User: The target is an HTH domain protein: MSQSQLPAGIRTDRDDGPTTHTDADDVQNVLDALDDADCRTILEATRDATLTVGEISETCDLPQSTAYRKVDILADAGLLDESLRVRRSGKHVSEYDCAIDDVTLSVGADGVSLTVDHADTEPSATFANSLSTQTNVADD

The starting design is a 92-residue minibinder: HIIRILPLGGGPAAIRRILAIIHIIRSALKAARILREARRSGRYSPEEIERIRRRLIREGVRSTRRYLYYNMGYIDRELVDLARRVFETLLK

Predicted complex (target, then binder):
Amino acid sequence: MSQSQLPAGIRTDRDDGPTTHTDADDVQNVLDALDDADCRTILEATRDATLTVGEISETCDLPQSTAYRKVDILADAGLLDESLRVRRSGKHVSEYDCAIDDVTLSVGADGVSLTVDHADTEPSATFANSLSTQTNVADD
Amino acid sequence: HIIRILPLGGGPAAIRRILAIIHIIRSALKAARILREARRSGRYSPEEIERIRRRLIREGVRSTRRYLYYNMGYIDRELVDLARRVFETLLK
Repeated sequence: MSQSQLPAGIRTDRDDGPTTHTDADDVQNVLDALDDADCRTILEATRDATLTVGEISETCDLPQSTAYRKVDILADAGLLDESLRVRRSGKHVSEYDCAIDDVTLSVGADGVSLTVDHADTEPSATFANSLSTQTNVADD
Repeated sequence: HIIRILPLGGGPAAIRRILAIIHIIRSALKAARILREARRSGRYSPEEIERIRRRLIREGVRSTRRYLYYNMGYIDRELVDLARRVFETLLK
């Protein structure tokens, strides 16, 4: 558990800029996650809602152990943001929201790089516009 | 060269394009490993290495065309052009 935070969007040192992966293992991790149907379903479910793994398991109709593993894959690939939900009972639980607006692949003389653009504020409005705005190869 | 892989709300056709791009990249990385191993072996002349490289590119693009036909129902020219560029870049 490397972070704790209360309200979403209150971060002092968080880098909101795009994340570029040039390491082959990191690129492969992002591509493997996007190739997985369960991972894609989780990303869709978390685009306009911040969900715990239990809520992801229910919403995506996945066994809970599967949901934990897929969420770990997505978070490790930088595709989900983790934050901490503090309940009135005093218990803490991790919750996740889709971290991406856009994934861009660049192929050049030095190999493959992959850039993850982070989603901005107002995710519900942005999500609705993204659904109506089909894009090139990746969303086609 | 830049290819956008965008958020996953585009339906089955958008998903199939994303999977095709992933197939292309994974296939090209595999071919690059084969070429690297051939170079490392010390068993091939520079001319033979170049023939192996060209064969890997040709077969990779051909394999991509088969993948597109069977998974998308047609051969998308932009994706074939992408595959050729990716294979040529990674097998340089």

Where do they meet?

Model: All structures and outcomes here are model predictions, not experimental results. The binder's first strand pairs with a target strand, making backbone hydrogen bonds from H1, I3 and I5 to target V107, L105 and V103. On binder helix 1, I22 and I25 rest against target L31, while R26 forms salt bridges with target D32 and D35. Binder helix 3 covers target V107 and V112.

User: How would R4H+G10Y change the binder's engagement with the target?

Model: Predicted engagement is about unchanged, so the start remains the incumbent, the best design so far. Strand position 4 trades a salt bridge with target D102 for a hydrogen bond and packing against target T104. Loop position 10 has no steady contact either way. The pose shifts, and the gains and losses may cancel.

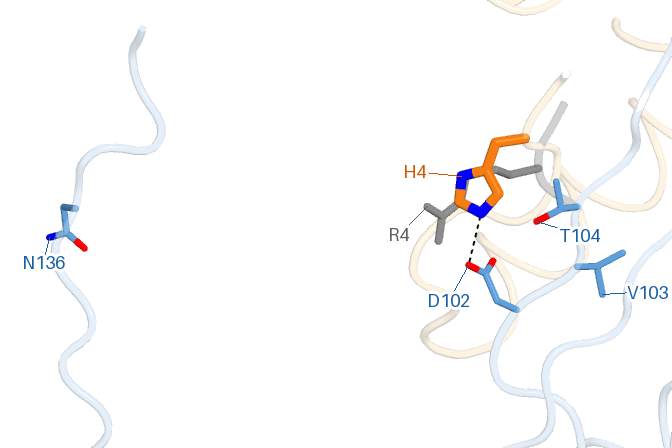
R4H near target D102 and T104, with the old side chain gray, the new one orange and target residues blue. Throughout, dashed lines are the polar contacts of just the one model drawn; some don't hold up in repeat predictions, and the text doesn't count them.

User: Would I3N+A14R tighten or loosen the grip on the target?

Model: It is predicted to loosen it. Binder I3 pairs with and packs against target L105, whereas A14 on helix 1 has no stable contact. The variant cannot be placed reliably. Losing a hydrophobic strand residue is a plausible cause, but neither substitution is isolated.

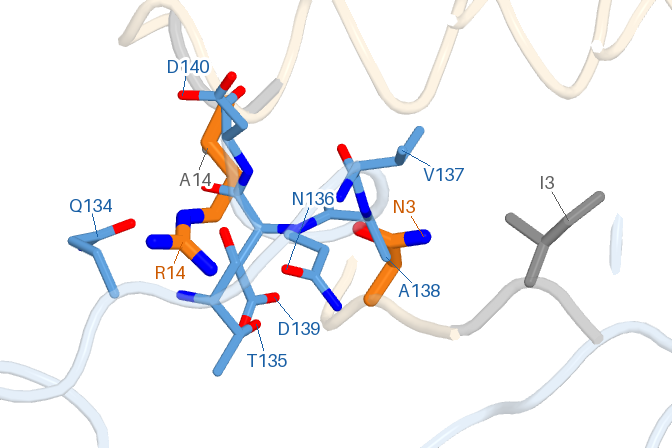
I3N+A14R laid onto the earlier design's pose, beside target Q134 through D140.

User: Does the I22F variant show enhanced affinity over the incumbent?

Model: No, predicted affinity is diminished. I22 on helix 1 nestles against target L31, L34 and D35, and with phenylalanine no dependable pose emerges. The larger, rigid ring probably fits poorly against this target helix.

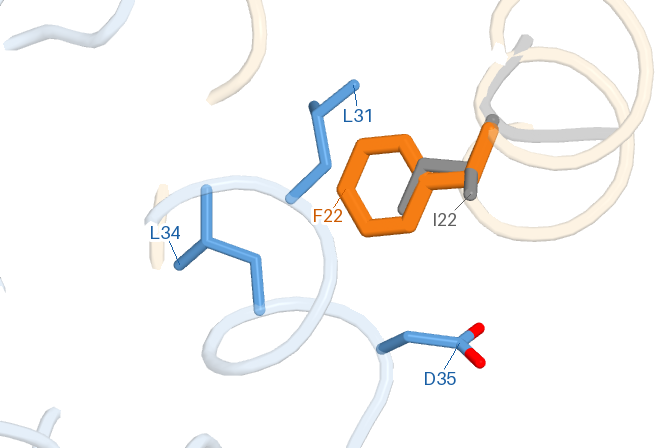
I22F beside target L31, L34 and D35.

User: True or false: L79V would impair recognition of the target.

Model: False; modelled recognition stays steady, and the incumbent stays. Neither side chain at this helix 3 position holds a target contact. The pose moves, bringing binder I5 against target L105 and binder L90 against target V107, without evident benefit.

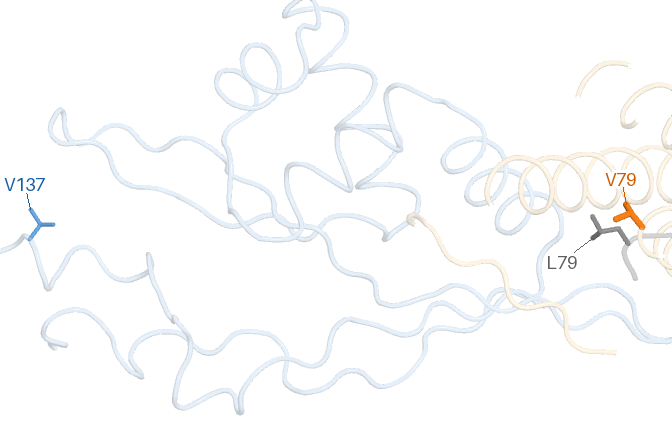
L79V shown with target V137.

User: Would the K92R variant outcompete the incumbent for the target?

Model: Plausibly not; they are predicted to be evenly matched. Both versions of the binder's last residue hydrogen-bond to the backbone of target A109, and arginine also leans on that alanine in a shifted pose. The preserved bond may explain the tie, and K92 stays.

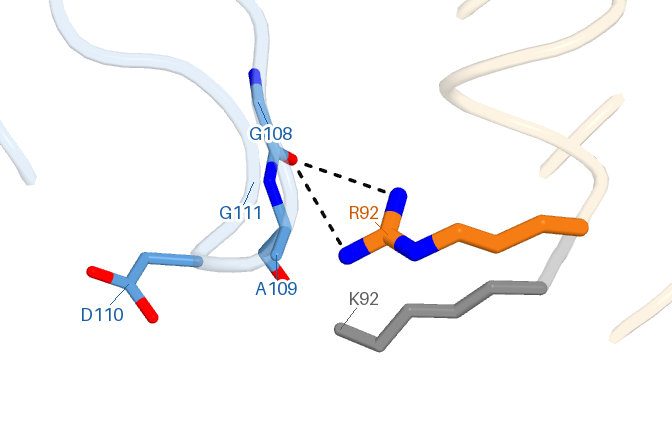
K92R beside target G108, A109, D110 and G111.

User: How would R26K change engagement?

Model: It strengthens predicted engagement, and this design becomes the incumbent. On helix 1, lysine keeps the salt bridges with target D32 and D35 and adds packing against target L31. Its slimmer end may let the hydrocarbon stem settle on the leucine while the charge still reaches the aspartates.

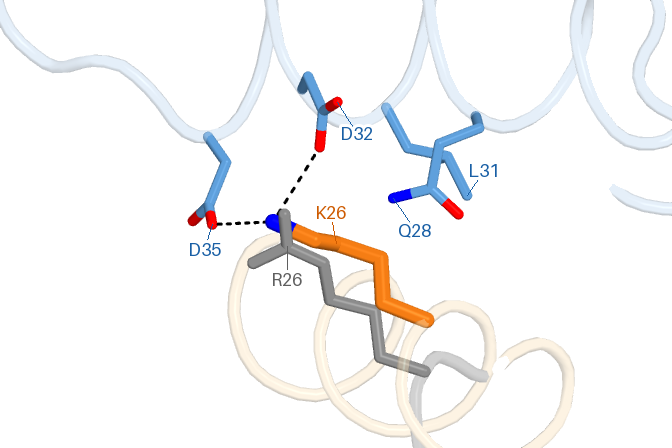
R26K among target Q28, L31, D32 and D35.

User: Would L8V+L19Y tighten or loosen the grip?

Model: Loosen it, by prediction. In the loop after the binder's first strand, L8 lies against target R40 and L43, while V8 meets target E44 instead. On helix 1, Y19 keeps leucine's contact with target R40 and adds a hydrogen bond to it. Lost loop packing may outweigh that bond, but the pose shifts and either substitution could be responsible.

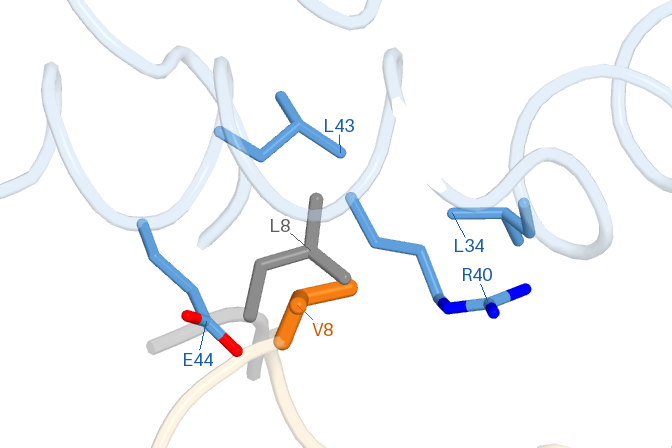
L8V near target R40, L43 and E44, with the old binder laid onto the new pose.

User: Does G9N enhance affinity over the incumbent?

Model: No, computed affinity is comparable, so G9 stays. This loop glycine grazes target E44, and asparagine only brushes target R47. Binder L8 and V86 lose their packing against target L43 and V107, respectively, at no apparent cost.

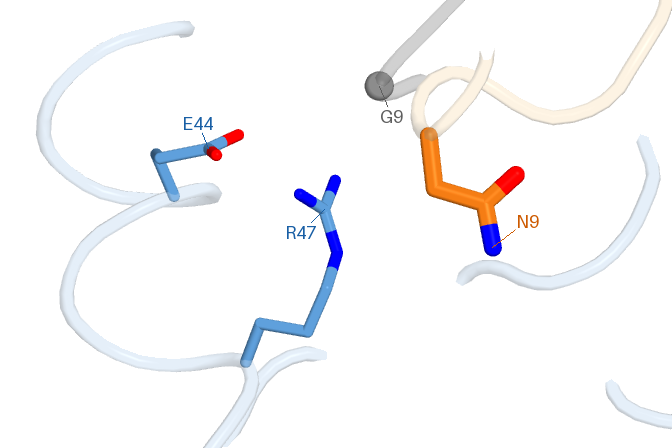
G9N near target E44 and R47.

User: True or false: H1D would impair recognition.

Model: False; recognition is expected to hold steady, and H1 is retained. Either residue at the binder's tip bonds to target V107 through the backbone, which probably makes the side chain unimportant. Binder L8 again comes away from target L43.

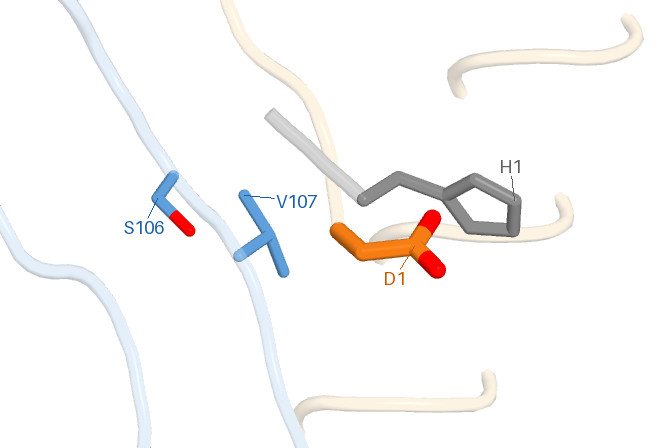
H1D beside target S106 and V107.

User: Would the G9R variant outcompete the incumbent?

Model: Plausibly not; the predictions put them level, and the incumbent stands. Where glycine skims target E44, arginine puts a positive charge near target R47. Any repulsion seems mild, or is perhaps offset by new packing of binder H1 against target V107.

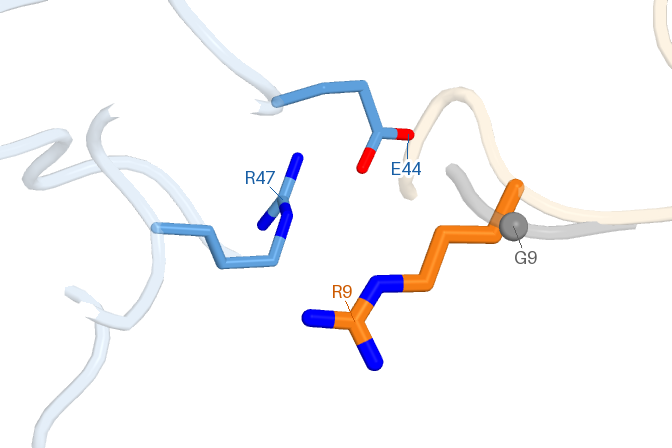
G9R near target E44 and R47, with the old binder laid onto the new pose.

User: How would I5T change engagement?

Model: It strengthens modelled engagement and joins R26K in the incumbent. I5 pairs with and packs against target V103, whereas T5 lies against target D102 and hydrogen-bonds to target T104. The strand pairing also slips by one residue: binder I2 and R4 replace H1 and I3 as backbone partners of target V107 and L105. Threonine's branched shape suits a strand, and its hydroxyl may favor this new register by facing the target strand's polar side.

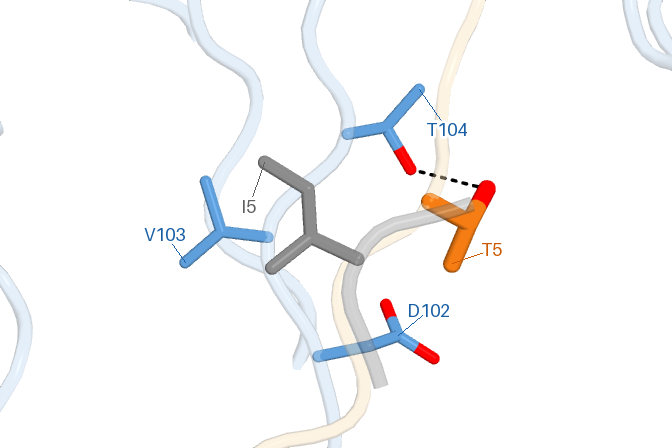
I5T beside target D102, V103 and T104, with the old binder laid onto the new pose.

User: Would I2V tighten or loosen the grip?

Model: The predicted grip loosens. Valine preserves the strand's backbone bond with target V107 but loses isoleucine's packing against it, and binder L8 loses contact with target D101. One carbon shorter, valine apparently lacks the necessary reach.

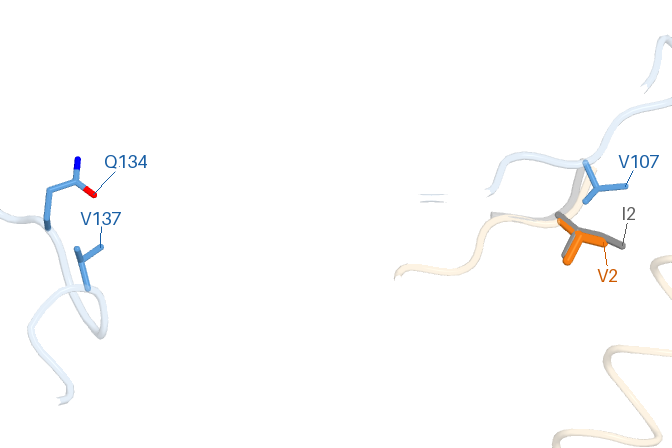
I2V with target V107, Q134 and V137.

User: Does the K26Y variant show enhanced affinity?

Model: No, predicted affinity is greatly diminished. K26 lies on target L31 and bridges to target D32 and D35, while the tyrosine variant has no trustworthy placement. A bulky, neutral ring cannot form those salt bridges and may crowd the adjoining helices.

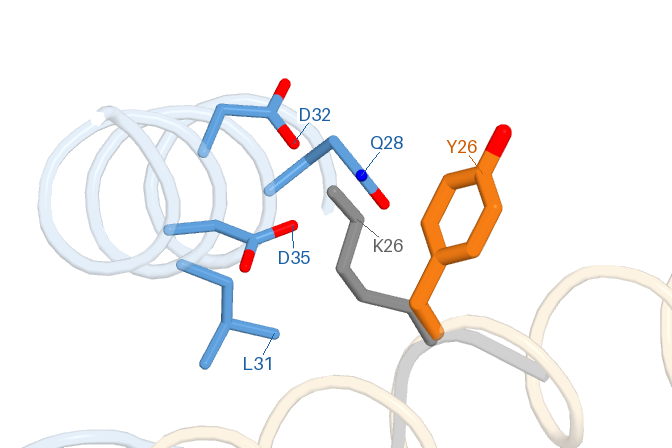
K26Y laid onto the earlier design's pose, near target L31, D32 and D35.

User: True or false: L90T would impair recognition.

Model: True, computed recognition is impaired. L90 on helix 3 sits against target V107, G111 and V112, but threonine only grazes the valines. A shorter, more polar side chain probably leaves this hydrophobic patch poorly covered.

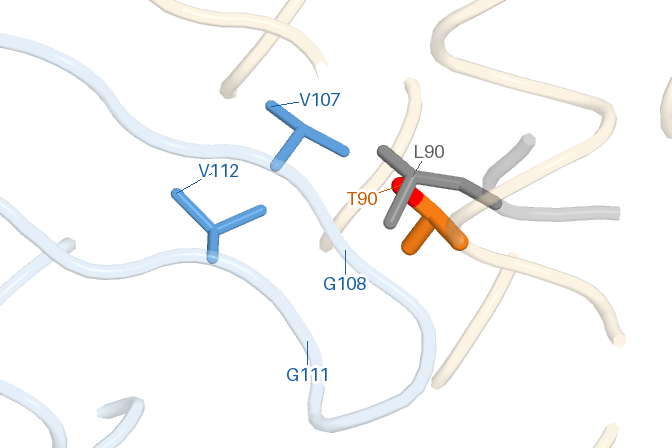
L90T beside target V107, G111 and V112.

User: Would the R4I variant outcompete the incumbent?

Model: Yes, it is predicted to, and the substitution is carried forward. Both residues make a backbone bond with target L105, and in this register arginine has no salt bridge to give up. Elsewhere, binder H1 gains packing with target G108, L6 with target V103, and R85 forms a salt bridge with target D139. Hydrogen bonds from binder H1 and T5 to target S106 and T104 disappear. Isoleucine favors strands and may better suit the target strand's nonpolar face.

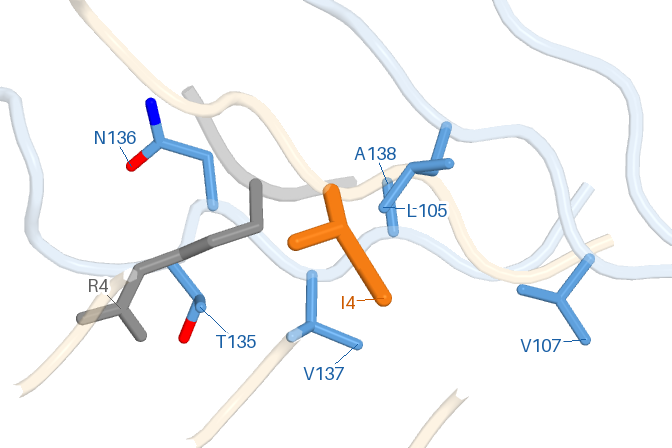
R4I among target L105, V107 and V137.

User: How would K26Q change engagement?

Model: It leaves predicted engagement about the same, so K26 stays. Glutamine still rests on target L31, and a hydrogen bond to target D32 replaces the salt bridges with D32 and D35. This suggests that a slender, flexible, polar side chain matters more here than charge.

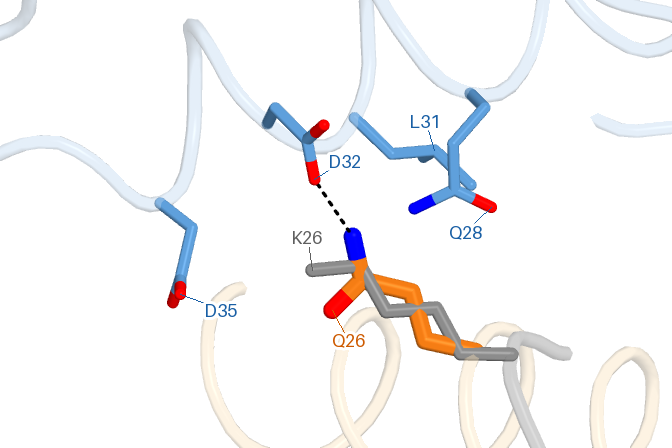
K26Q among target Q28, L31, D32 and D35.

User: Would I15W+L29M tighten or loosen the grip?

Model: Tighten it, according to the prediction, and both helix 1 substitutions enter the incumbent. I15 hardly reaches target R40, whereas W15 packs against target L34 and R40 and hydrogen-bonds to target E44. M29 keeps leucine's contact with target V112 and extends to target A24 and V27. The broad indole and flexible methionine plausibly cover unused surface, though their contributions cannot be separated.

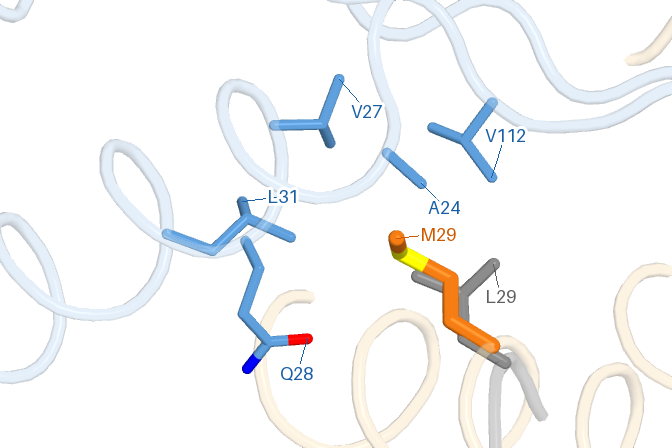
L29M among target A24, V27 and V112.

User: Does H1S enhance affinity over the incumbent?

Model: No, expected affinity is comparable, and H1 remains. Histidine now rests on target G108 and makes a backbone bond with target D140, while serine only skims these and nearby residues. The contacts do not explain why that loss costs so little.

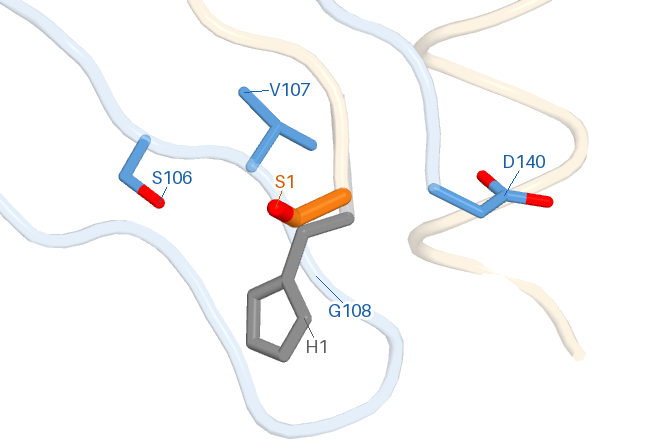
H1S near target S106, V107, G108 and D140.

User: True or false: P7N would impair recognition.

Model: False; predicted recognition holds steady, and P7 is kept. At the strand's end, proline's packing against target Q134 and T135 gives way to asparagine's hydrogen bond with target D102. Binder L8 loses contact with target I100, and W15 loses its bond to target E44. The new bond may compensate.

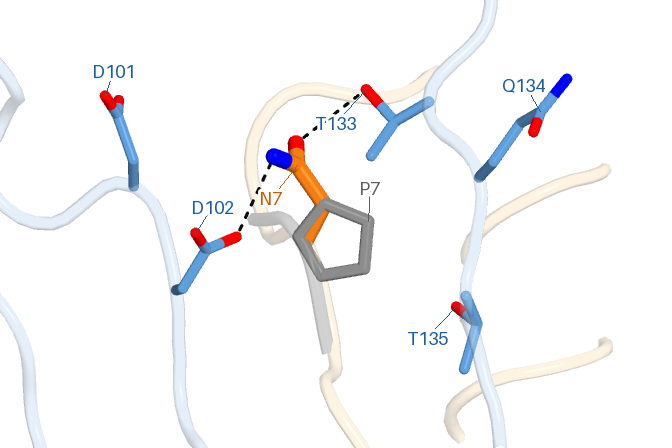
P7N near target D102, Q134 and T135.

User: Which design is best overall?

Model: The design carrying R4I+I5T+I15W+R26K+L29M is predicted to bind far better than the start, with a confidently modelled interface.

Its sequence is: HIIITLPLGGGPAAWRRILAIIHIIKSAMKAARILREARRSGRYSPEEIERIRRRLIREGVRSTRRYLYYNMGYIDRELVDLARRVFETLLK

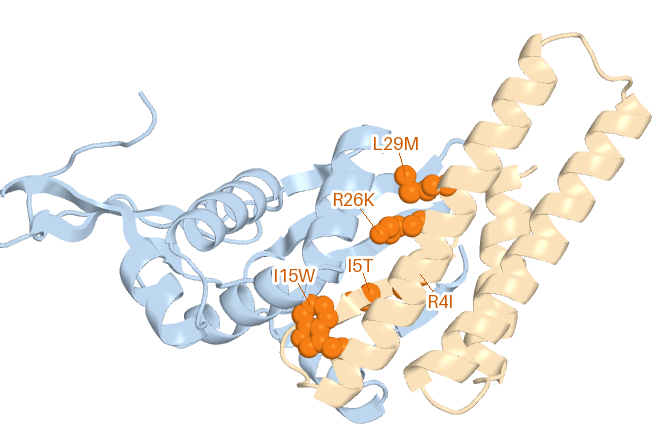
The final complex, with the target pale blue, the binder pale orange and side chains that differ from the start as orange spheres.

User: What does this target want from a binder?

Model: The predictions favor a binder strand paired with target D101 through V107 on one edge and target N136 through D140 on the other. They prefer isoleucine at binder positions 2 and 4, and threonine at 5, beside target D102.

On helix 1, they favor isoleucine at 22 against target L31 and L34, and lysine or glutamine at 26 to lie on target L31 and reach D32. Tryptophan at 15 and methionine at 29 are favored as a pair. On helix 3, leucine at 90 covers target V107 and V112. Binder positions 1, 7, 9, 79 and 92 tolerate the substitutions tried.

The predictions argue against aromatic rings at 22 or 26, a shorter side chain at 2, a small polar one at 90, and the combinations I3N+A14R and L8V+L19Y.